# Designing a minibinder against an XRE family transcriptional regulator

A tryptophan in a loop marks the binding site on this XRE family transcriptional regulator, with arginines and glutamates on the helices around it. The binder is a 67-residue minibinder built on two helices.

Target sequence: MSGEESTRLARALIEFREAEGISERELARRTWLSEATIRTFERDRGDLPTPTVARSFEEVLGWAPGSIKTAPSEAMGREASADSPMDLE

Starting binder: PSEEEAEEEFEREVKEIFSLFLKRKRLILESPELSPEEKEREIENAFERLAEFLRDAYEEYLRRRRQ

Here is the predicted structure of the unmutated complex.
Amino acid sequence: MSGEESTRLARALIEFREAEGISERELARRTWLSEATIRTFERDRGDLPTPTVARSFEEVLGWAPGSIKTAPSEAMGREASADSPMDLE
Amino acid sequence: PSEEEAEEEFEREVKEIFSLFLKRKRLILESPELSPEEKEREIENAFERLAEFLRDAYEEYLRRRRQ
């Protein structure tokens, strides 16, 4: 799976927060995301962020746009993505 | 912190919150990856977070004023 990419993101977020001396709440504010979203990616469940979430992380971390591998957004990405959604009832 | 220090910090936080909001709005509007409908939804979500962040800043200000 994409465990290396999600682990790299999780580590970067935690290291950034610790280096800045800020809380998850403050990181959520800087990224304009919910605290729940911050916790999701710091806890590293193997998920990749959507493009919008990734852009927010890149901006705050000072990384070039596109540095973070993303999951397809929910509506589009079928033609360009190797991951097809499973059929859900 | 004195009342003046608490007010100055609050004003600084509010200005920063609006600056971050404008950056978020620009990021959403300039995203080629979002449909117009997704942009509208993300903008609505951004406004909801703006309200939350402003409320949080005000509550922190009140806490600091109490010493």
């Amino acid at each position: 799976m994409s465990g290396e990419e999600s682990t790299r993101l999780a580590r970067a977020l935690i290291e950034f927060r610790e280096a800045e001396g800020i809380s998850e709440r403050e990181l959520a504010r800087r990224t304009w995301l919910s605290e729940a979203t911050i916790r999701t990616f710091e806890r590293d469940r193997g998920d990749l962020p959507t493009p919008t979430v990734a852009r927010s992380f890149e901006e705050v971390l000072g990384w070039a746009p596109g540095s973070i591998k993303t999951a397809p957004s929910e509506a589009m990405g079928r033609e360009a993505s190797a991951d097809s959604p499973m059929d859900l009832e | 912190p004195s009342e003046e220090e608490a007010e100055e910090e609050f004003e600084r936080e509010v200005k920063e919150i609006f600056s971050l909001f404008l950056k978020r709005k620009r990021l959403i509007l300039e995203s080629p990856e979002l449909s117009p409908e997704e942009k509208e939804r993300e903008i609505e979500n951004a406004f909801e977070r703006l309200a939350e962040f402003l409320r949080d800043a005000y509550e922190e200000y009140l806490r600091r004023r109490r010493q």

All structures and binding changes here are computed, and none is measured in the lab. Each mutant is made from, and compared with, the working design, meaning the best so far. Target residues are labelled as such; all others belong to the binder.

## Glu13Arg + Glu16Asp

Should Glu13Arg + Glu16Asp be made, recognition of the target is predicted to deteriorate. On the first helix, Arg13 pairs with target Glu26 but brings positive charge close to target Arg29. The shorter Asp16 loses the salt bridge to that arginine, and Ile17 stops packing against it. A new bridge from Asp56 to target Arg25 apparently does not compensate.

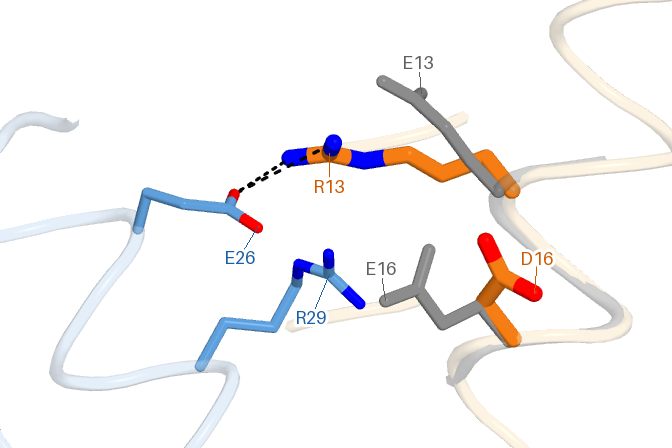
Glu13Arg + Glu16Asp beside target Glu26 and Arg29, with old side chains gray, new ones orange and target residues blue. These views use one predicted model apiece and draw its polar contacts as dashes; some don't hold up in repeat predictions, and the text doesn't count them.

## Arg24Glu + Arg49His

Per the model, Arg24Glu + Arg49His probably impairs recognition severely. The arginines, one on each helix, both lie against target Trp32; Arg24 also hydrogen-bonds to target Ser56, and Arg49 touches target Leu33. The mutant has no reliable placement, and neither replacement can be singled out.

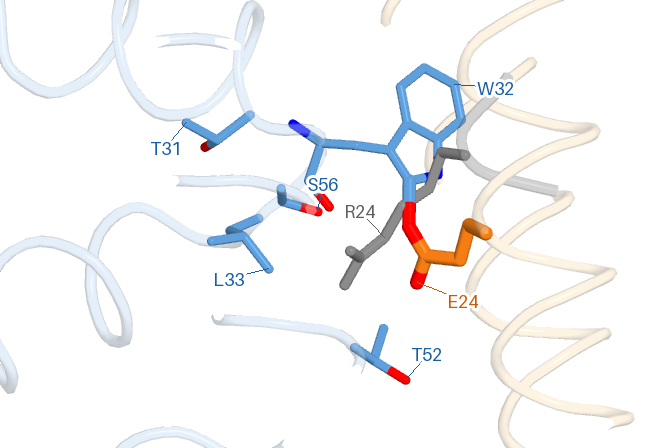
Arg24Glu with target Trp32, Thr52 and Ser56.

## Ile17Trp

When you put Ile17Trp into the binder, predicted affinity falls sharply. Ile17 fits against target Arg29 and Trp32, whereas the mutant cannot be docked with confidence. The indole may be too bulky for this space.

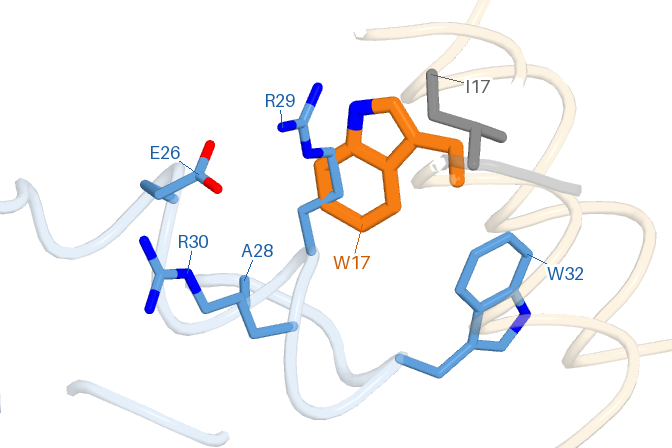
Ile17Trp laid onto the earlier design's pose, near target Arg29 and Trp32.

## Arg49Glu

Looking at Arg49Glu, the computed binding verdict is unfavorable. Glutamate keeps the contact with target Trp32 but gives up target Leu33, and Ile17 loses target Arg29. A shorter, charged side chain probably covers this nonpolar patch less well.

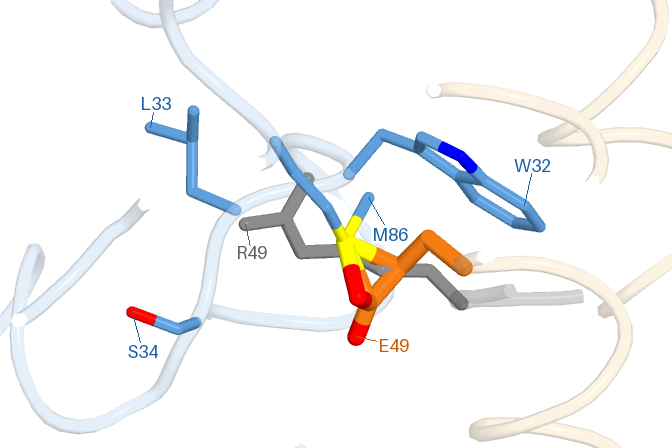
Arg49Glu with target Trp32, Leu33 and Ser34.

## Phe21Ile + Ala46Glu

The sequence containing Phe21Ile + Ala46Glu is expected to bind much more loosely. Phe21 rests on target Trp32 from the first helix, while the backbone of Ala46 hydrogen-bonds to it from the second. No dependable pose remains, perhaps through the loss of a ring, crowding by glutamate, or both.

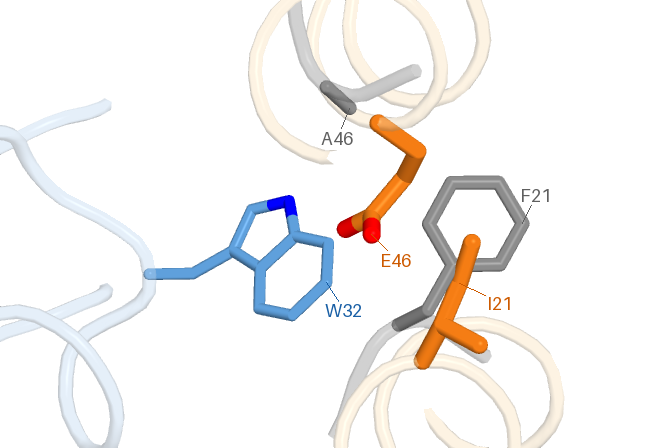
Phe21Ile + Ala46Glu around target Trp32.

## Arg49Met + Asp56Gln

If the binder is given Arg49Met + Asp56Gln, the model expects it to bind better. The pose shifts, with Met49 on target Trp32 and Gln56 only grazing target Arg25, Arg29 and Glu35. Glu13 gains a salt bridge to target Arg29, while Leu27 leaves target Arg55. Nonpolar methionine plausibly suits the indole, though the two replacements are not separated here. This mutant becomes the working design.

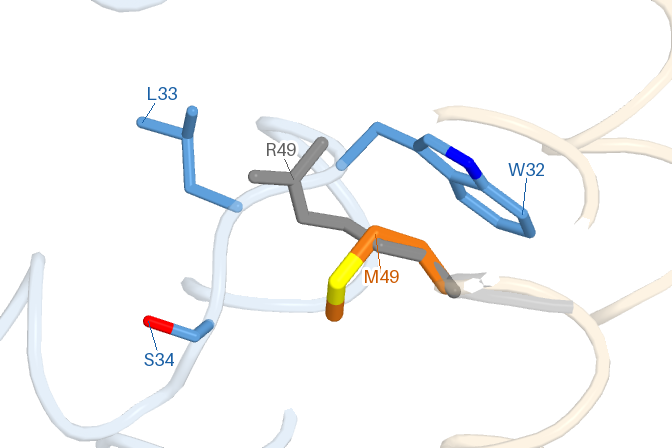
Arg49Met near target Trp32, Leu33 and Ser34, with the old binder laid onto the new pose.

## Glu42Gly + Glu60Leu

Should Glu42Gly + Glu60Leu be made, modelled recognition deteriorates badly. On the second helix, Glu42 only brushes target Thr52, but Glu60 forms a salt bridge with target Arg25. Neither new residue holds a contact, and the bridge from Glu13 to target Arg29 also goes. Lost charge pairing may be responsible, and glycine could also loosen the helix.

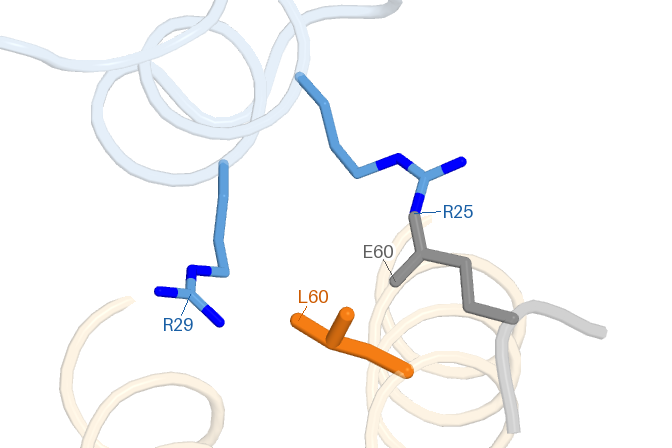
Glu60Leu with target Arg25 and Arg29.

## Arg24Phe

Per the model, Arg24Phe probably enhances recognition. Phenylalanine gives up the hydrogen bond to target Ser56 but packs against target Trp32, Thr52 and Ser56 together, suggesting that a broad ring is worth more here. Lys23 gains a salt bridge to target Glu59, Leu27 returns to target Arg55, and Glu42 settles on target Thr52. Phe24 is carried forward.

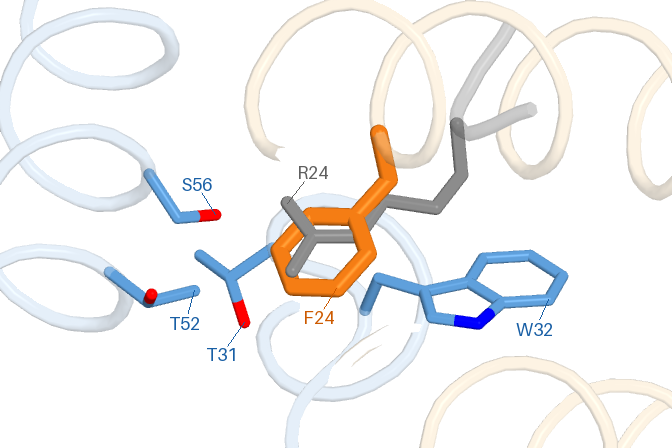
Arg24Phe with target Trp32, Thr52 and Ser56.

## Met49Arg

When you put Met49Arg into the binder, computed affinity falls. Methionine touches target Trp32 and Ser34; the restored arginine touches target Trp32 and Leu33. These similar contacts explain little, but the reversal isolates a benefit of Met49, possibly because it covers the indole without burying a charge.

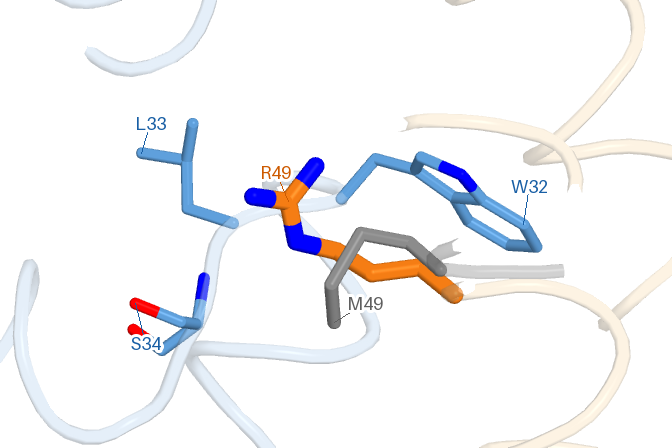
Met49Arg with target Trp32, Leu33 and Ser34.

## Lys23Glu

Looking at Lys23Glu, the predicted verdict is unfavorable. Lys23, on the first helix, lies along target Glu59 and forms a salt bridge with it. Glutamate makes no lasting contact, as might be expected of an acid facing another acid.

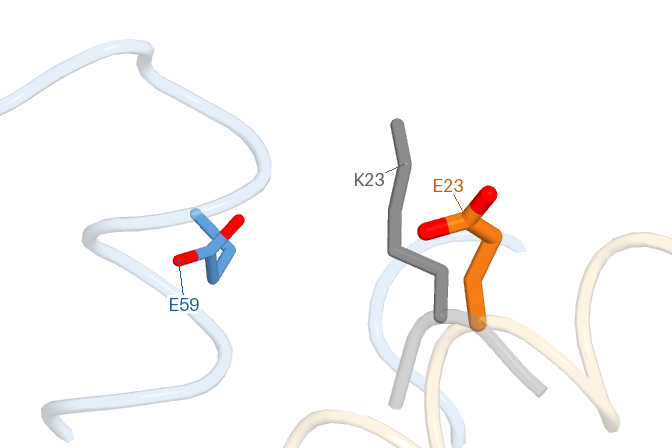
Lys23Glu with target Glu59.

## Lys23Pro + Glu33Ala

The sequence containing Lys23Pro + Glu33Ala binds far more loosely in the model. Lys23 had paired with target Glu59, and Glu33, in the binder's loop, with target Arg55 while resting on target Pro51. All these contacts vanish and the pose shifts. Proline may additionally distort the first helix.

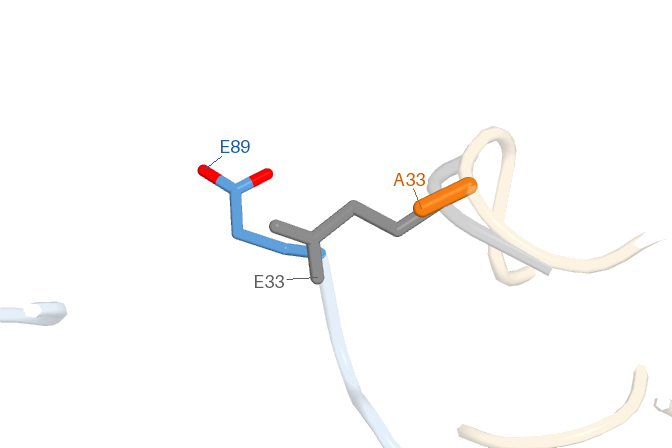
Glu33Ala with target Glu89, the old binder laid onto the new pose.

## Leu27Ala

If the binder is given Leu27Ala, it is predicted to bind much worse. Leu27, late in the first helix, packs against target Arg55, which alanine does not reach. Phe24 also loses target Thr52, so the leucine probably braces this side of the interface.

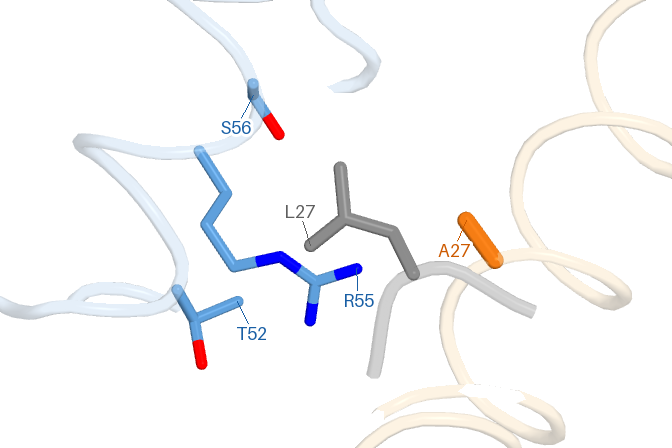
Leu27Ala with target Thr52, Arg55 and Ser56.

## Leu20Gln + Glu33Asp

Should Leu20Gln + Glu33Asp be made, recognition is expected to deteriorate greatly. Gln20 keeps target Arg30 and Trp32 but drops leucine's contact with target Arg29. Asp33 still touches target Pro51, yet seems too short to bridge to target Arg55. Lys23 also loses target Glu59, so the damage has several possible sources.

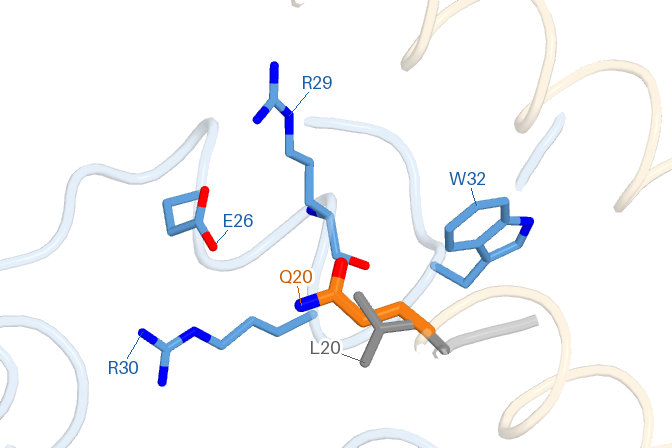
Leu20Gln with target Arg29, Arg30 and Trp32.

## Ile17Trp with Phe24, Met49 and Gln56 in place

Per the model, Ile17Trp probably impairs recognition severely in this background too. Isoleucine's packing against target Arg29 and Trp32 again gives way to an uncertain placement, strengthening the inference that room is limited.

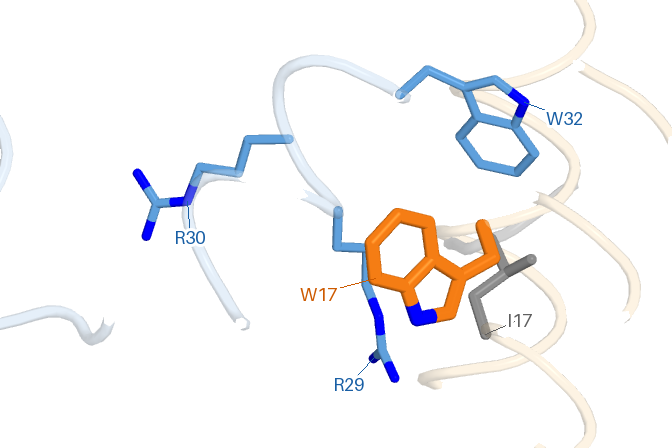
Ile17Trp near target Arg29, Arg30 and Trp32, laid onto the earlier design's pose.

## Leu20Tyr + Pro32Glu

When you put Leu20Tyr + Pro32Glu into the binder, predicted affinity rises. Tyr20 keeps leucine's packing against target Arg29, Arg30 and Trp32 and adds a hydrogen bond to target Glu26. Gln56 now hydrogen-bonds to target Arg29 and Glu60 pairs with target Arg25, while Lys23 and Glu42 lose their contacts. Binder loop position 32 has no steady contact either way, so tyrosine is the likelier contributor, though it is not tested alone. Both replacements join the working design.

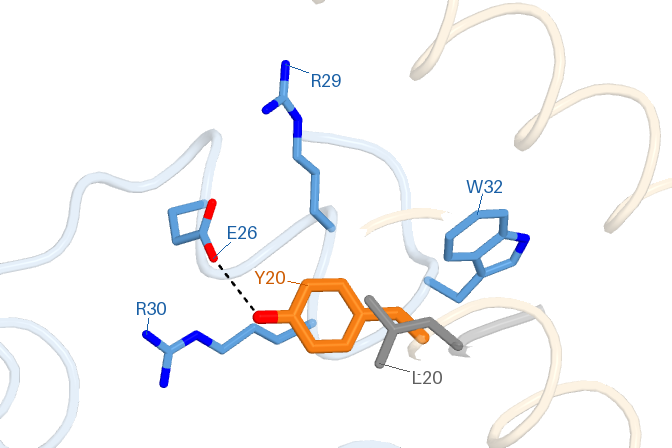
Leu20Tyr with target Glu26, Arg29, Arg30 and Trp32.

## Ala46Gly + Ala57Phe

Looking at Ala46Gly + Ala57Phe, the modelled verdict is strongly unfavorable. Gly46 loses the backbone hydrogen bond to target Trp32. Phe57 packs against target Arg29, which alanine only skims, but the pose moves and Glu13, Tyr20 and Phe24 each lose an interaction. Added flexibility or added bulk could unseat the second helix.

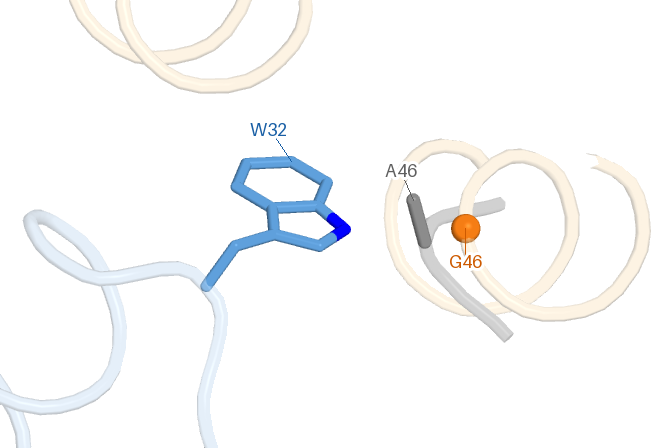
Ala46Gly with target Trp32.

## Glu16Asn + Tyr20Asp

The sequence containing Glu16Asn + Tyr20Asp is predicted to bind more loosely. Asn16 removes a like-charge approach to target Glu26, and Asp20 bridges to target Arg29. However, tyrosine's hydrogen bond and its packing on target Arg29 and Arg30 disappear, as do the bridges from Glu60 to target Arg25 and Arg29. The new charge pair seemingly cannot offset these losses.

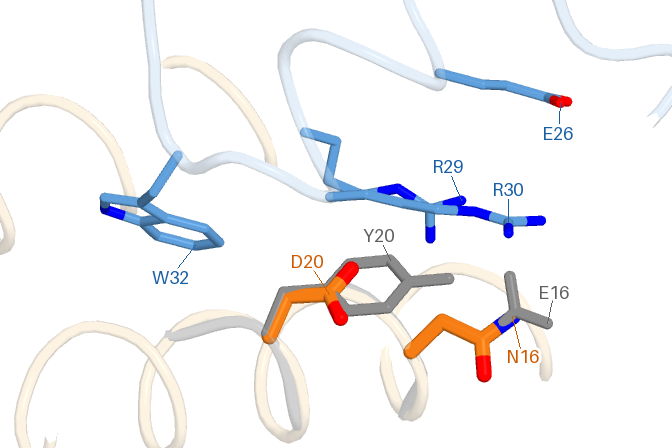
Glu16Asn + Tyr20Asp with target Glu26, Arg29, Arg30 and Trp32.

## Phe24Met + Leu34Phe

If the binder is given Phe24Met + Leu34Phe, it is expected to bind worse. Met24 keeps target Trp32 but loses target Thr52 and Ser56. In the loop, Phe34 packs against target Pro51 and Thr52, where leucine hardly touches. Those outlying contacts may be a poor exchange for the ring at position 24.

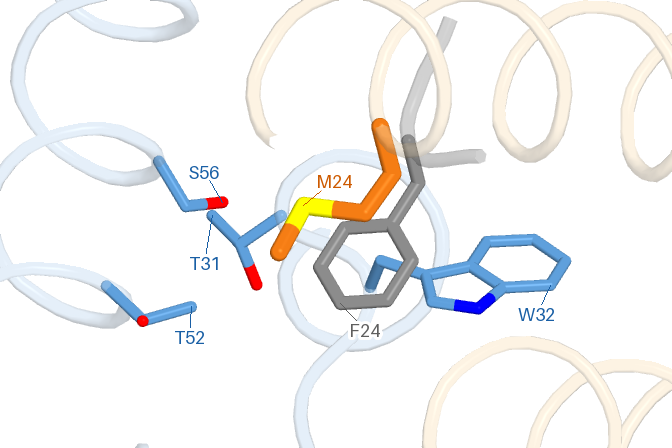
Phe24Met with target Trp32, Thr52 and Ser56.

## The resulting design

The best design carries Leu20Tyr + Arg24Phe + Pro32Glu + Arg49Met + Asp56Gln. It is predicted to bind far better than the starting binder, with a confidently modelled interface.

Final binder: PSEEEAEEEFEREVKEIFSYFLKFKRLILESEELSPEEKEREIENAFEMLAEFLRQAYEEYLRRRRQ

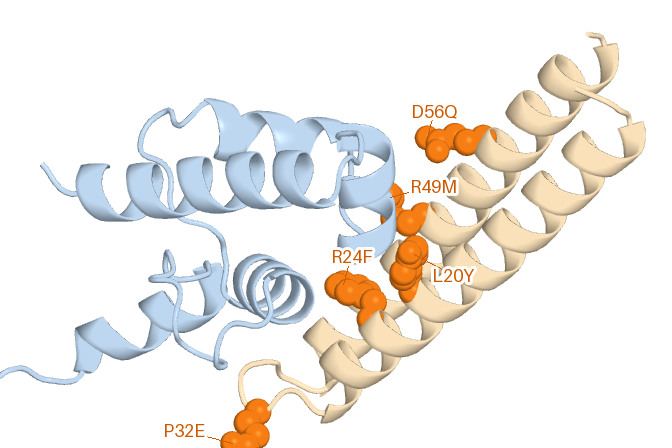
The final complex, with the target pale blue, the binder pale orange and side chains that differ from the start as orange spheres.

## What this target wants

The predictions favor a largely nonpolar enclosure for target Trp32, built from Ile17, Tyr20, Phe21, Phe24, Met49, Leu50 and Phe53, with a backbone hydrogen bond from Ala46. Single replacements support a compact side chain at binder position 17, an aromatic ring at 24, methionine over a charged residue at 49, and leucine at 27 to reach target Arg55. Tyrosine appears to suit position 20 by combining packing with a hydrogen bond.

Around this core, the modelled interface matches the target's arginines: Glu13 with target Arg29, Glu60 with target Arg25 and Arg29, and Glu33 with target Arg55. Gln56 adds a hydrogen bond to target Arg29. Evidence for these positions comes only from paired replacements.

The predictions argue against tryptophan at 17, alanine at 27 and glutamate at 23 or 49. Less certainly, they discourage small polar residues at 20, changes to Ala46, shorter side chains at 33, and glycine or proline within the helices.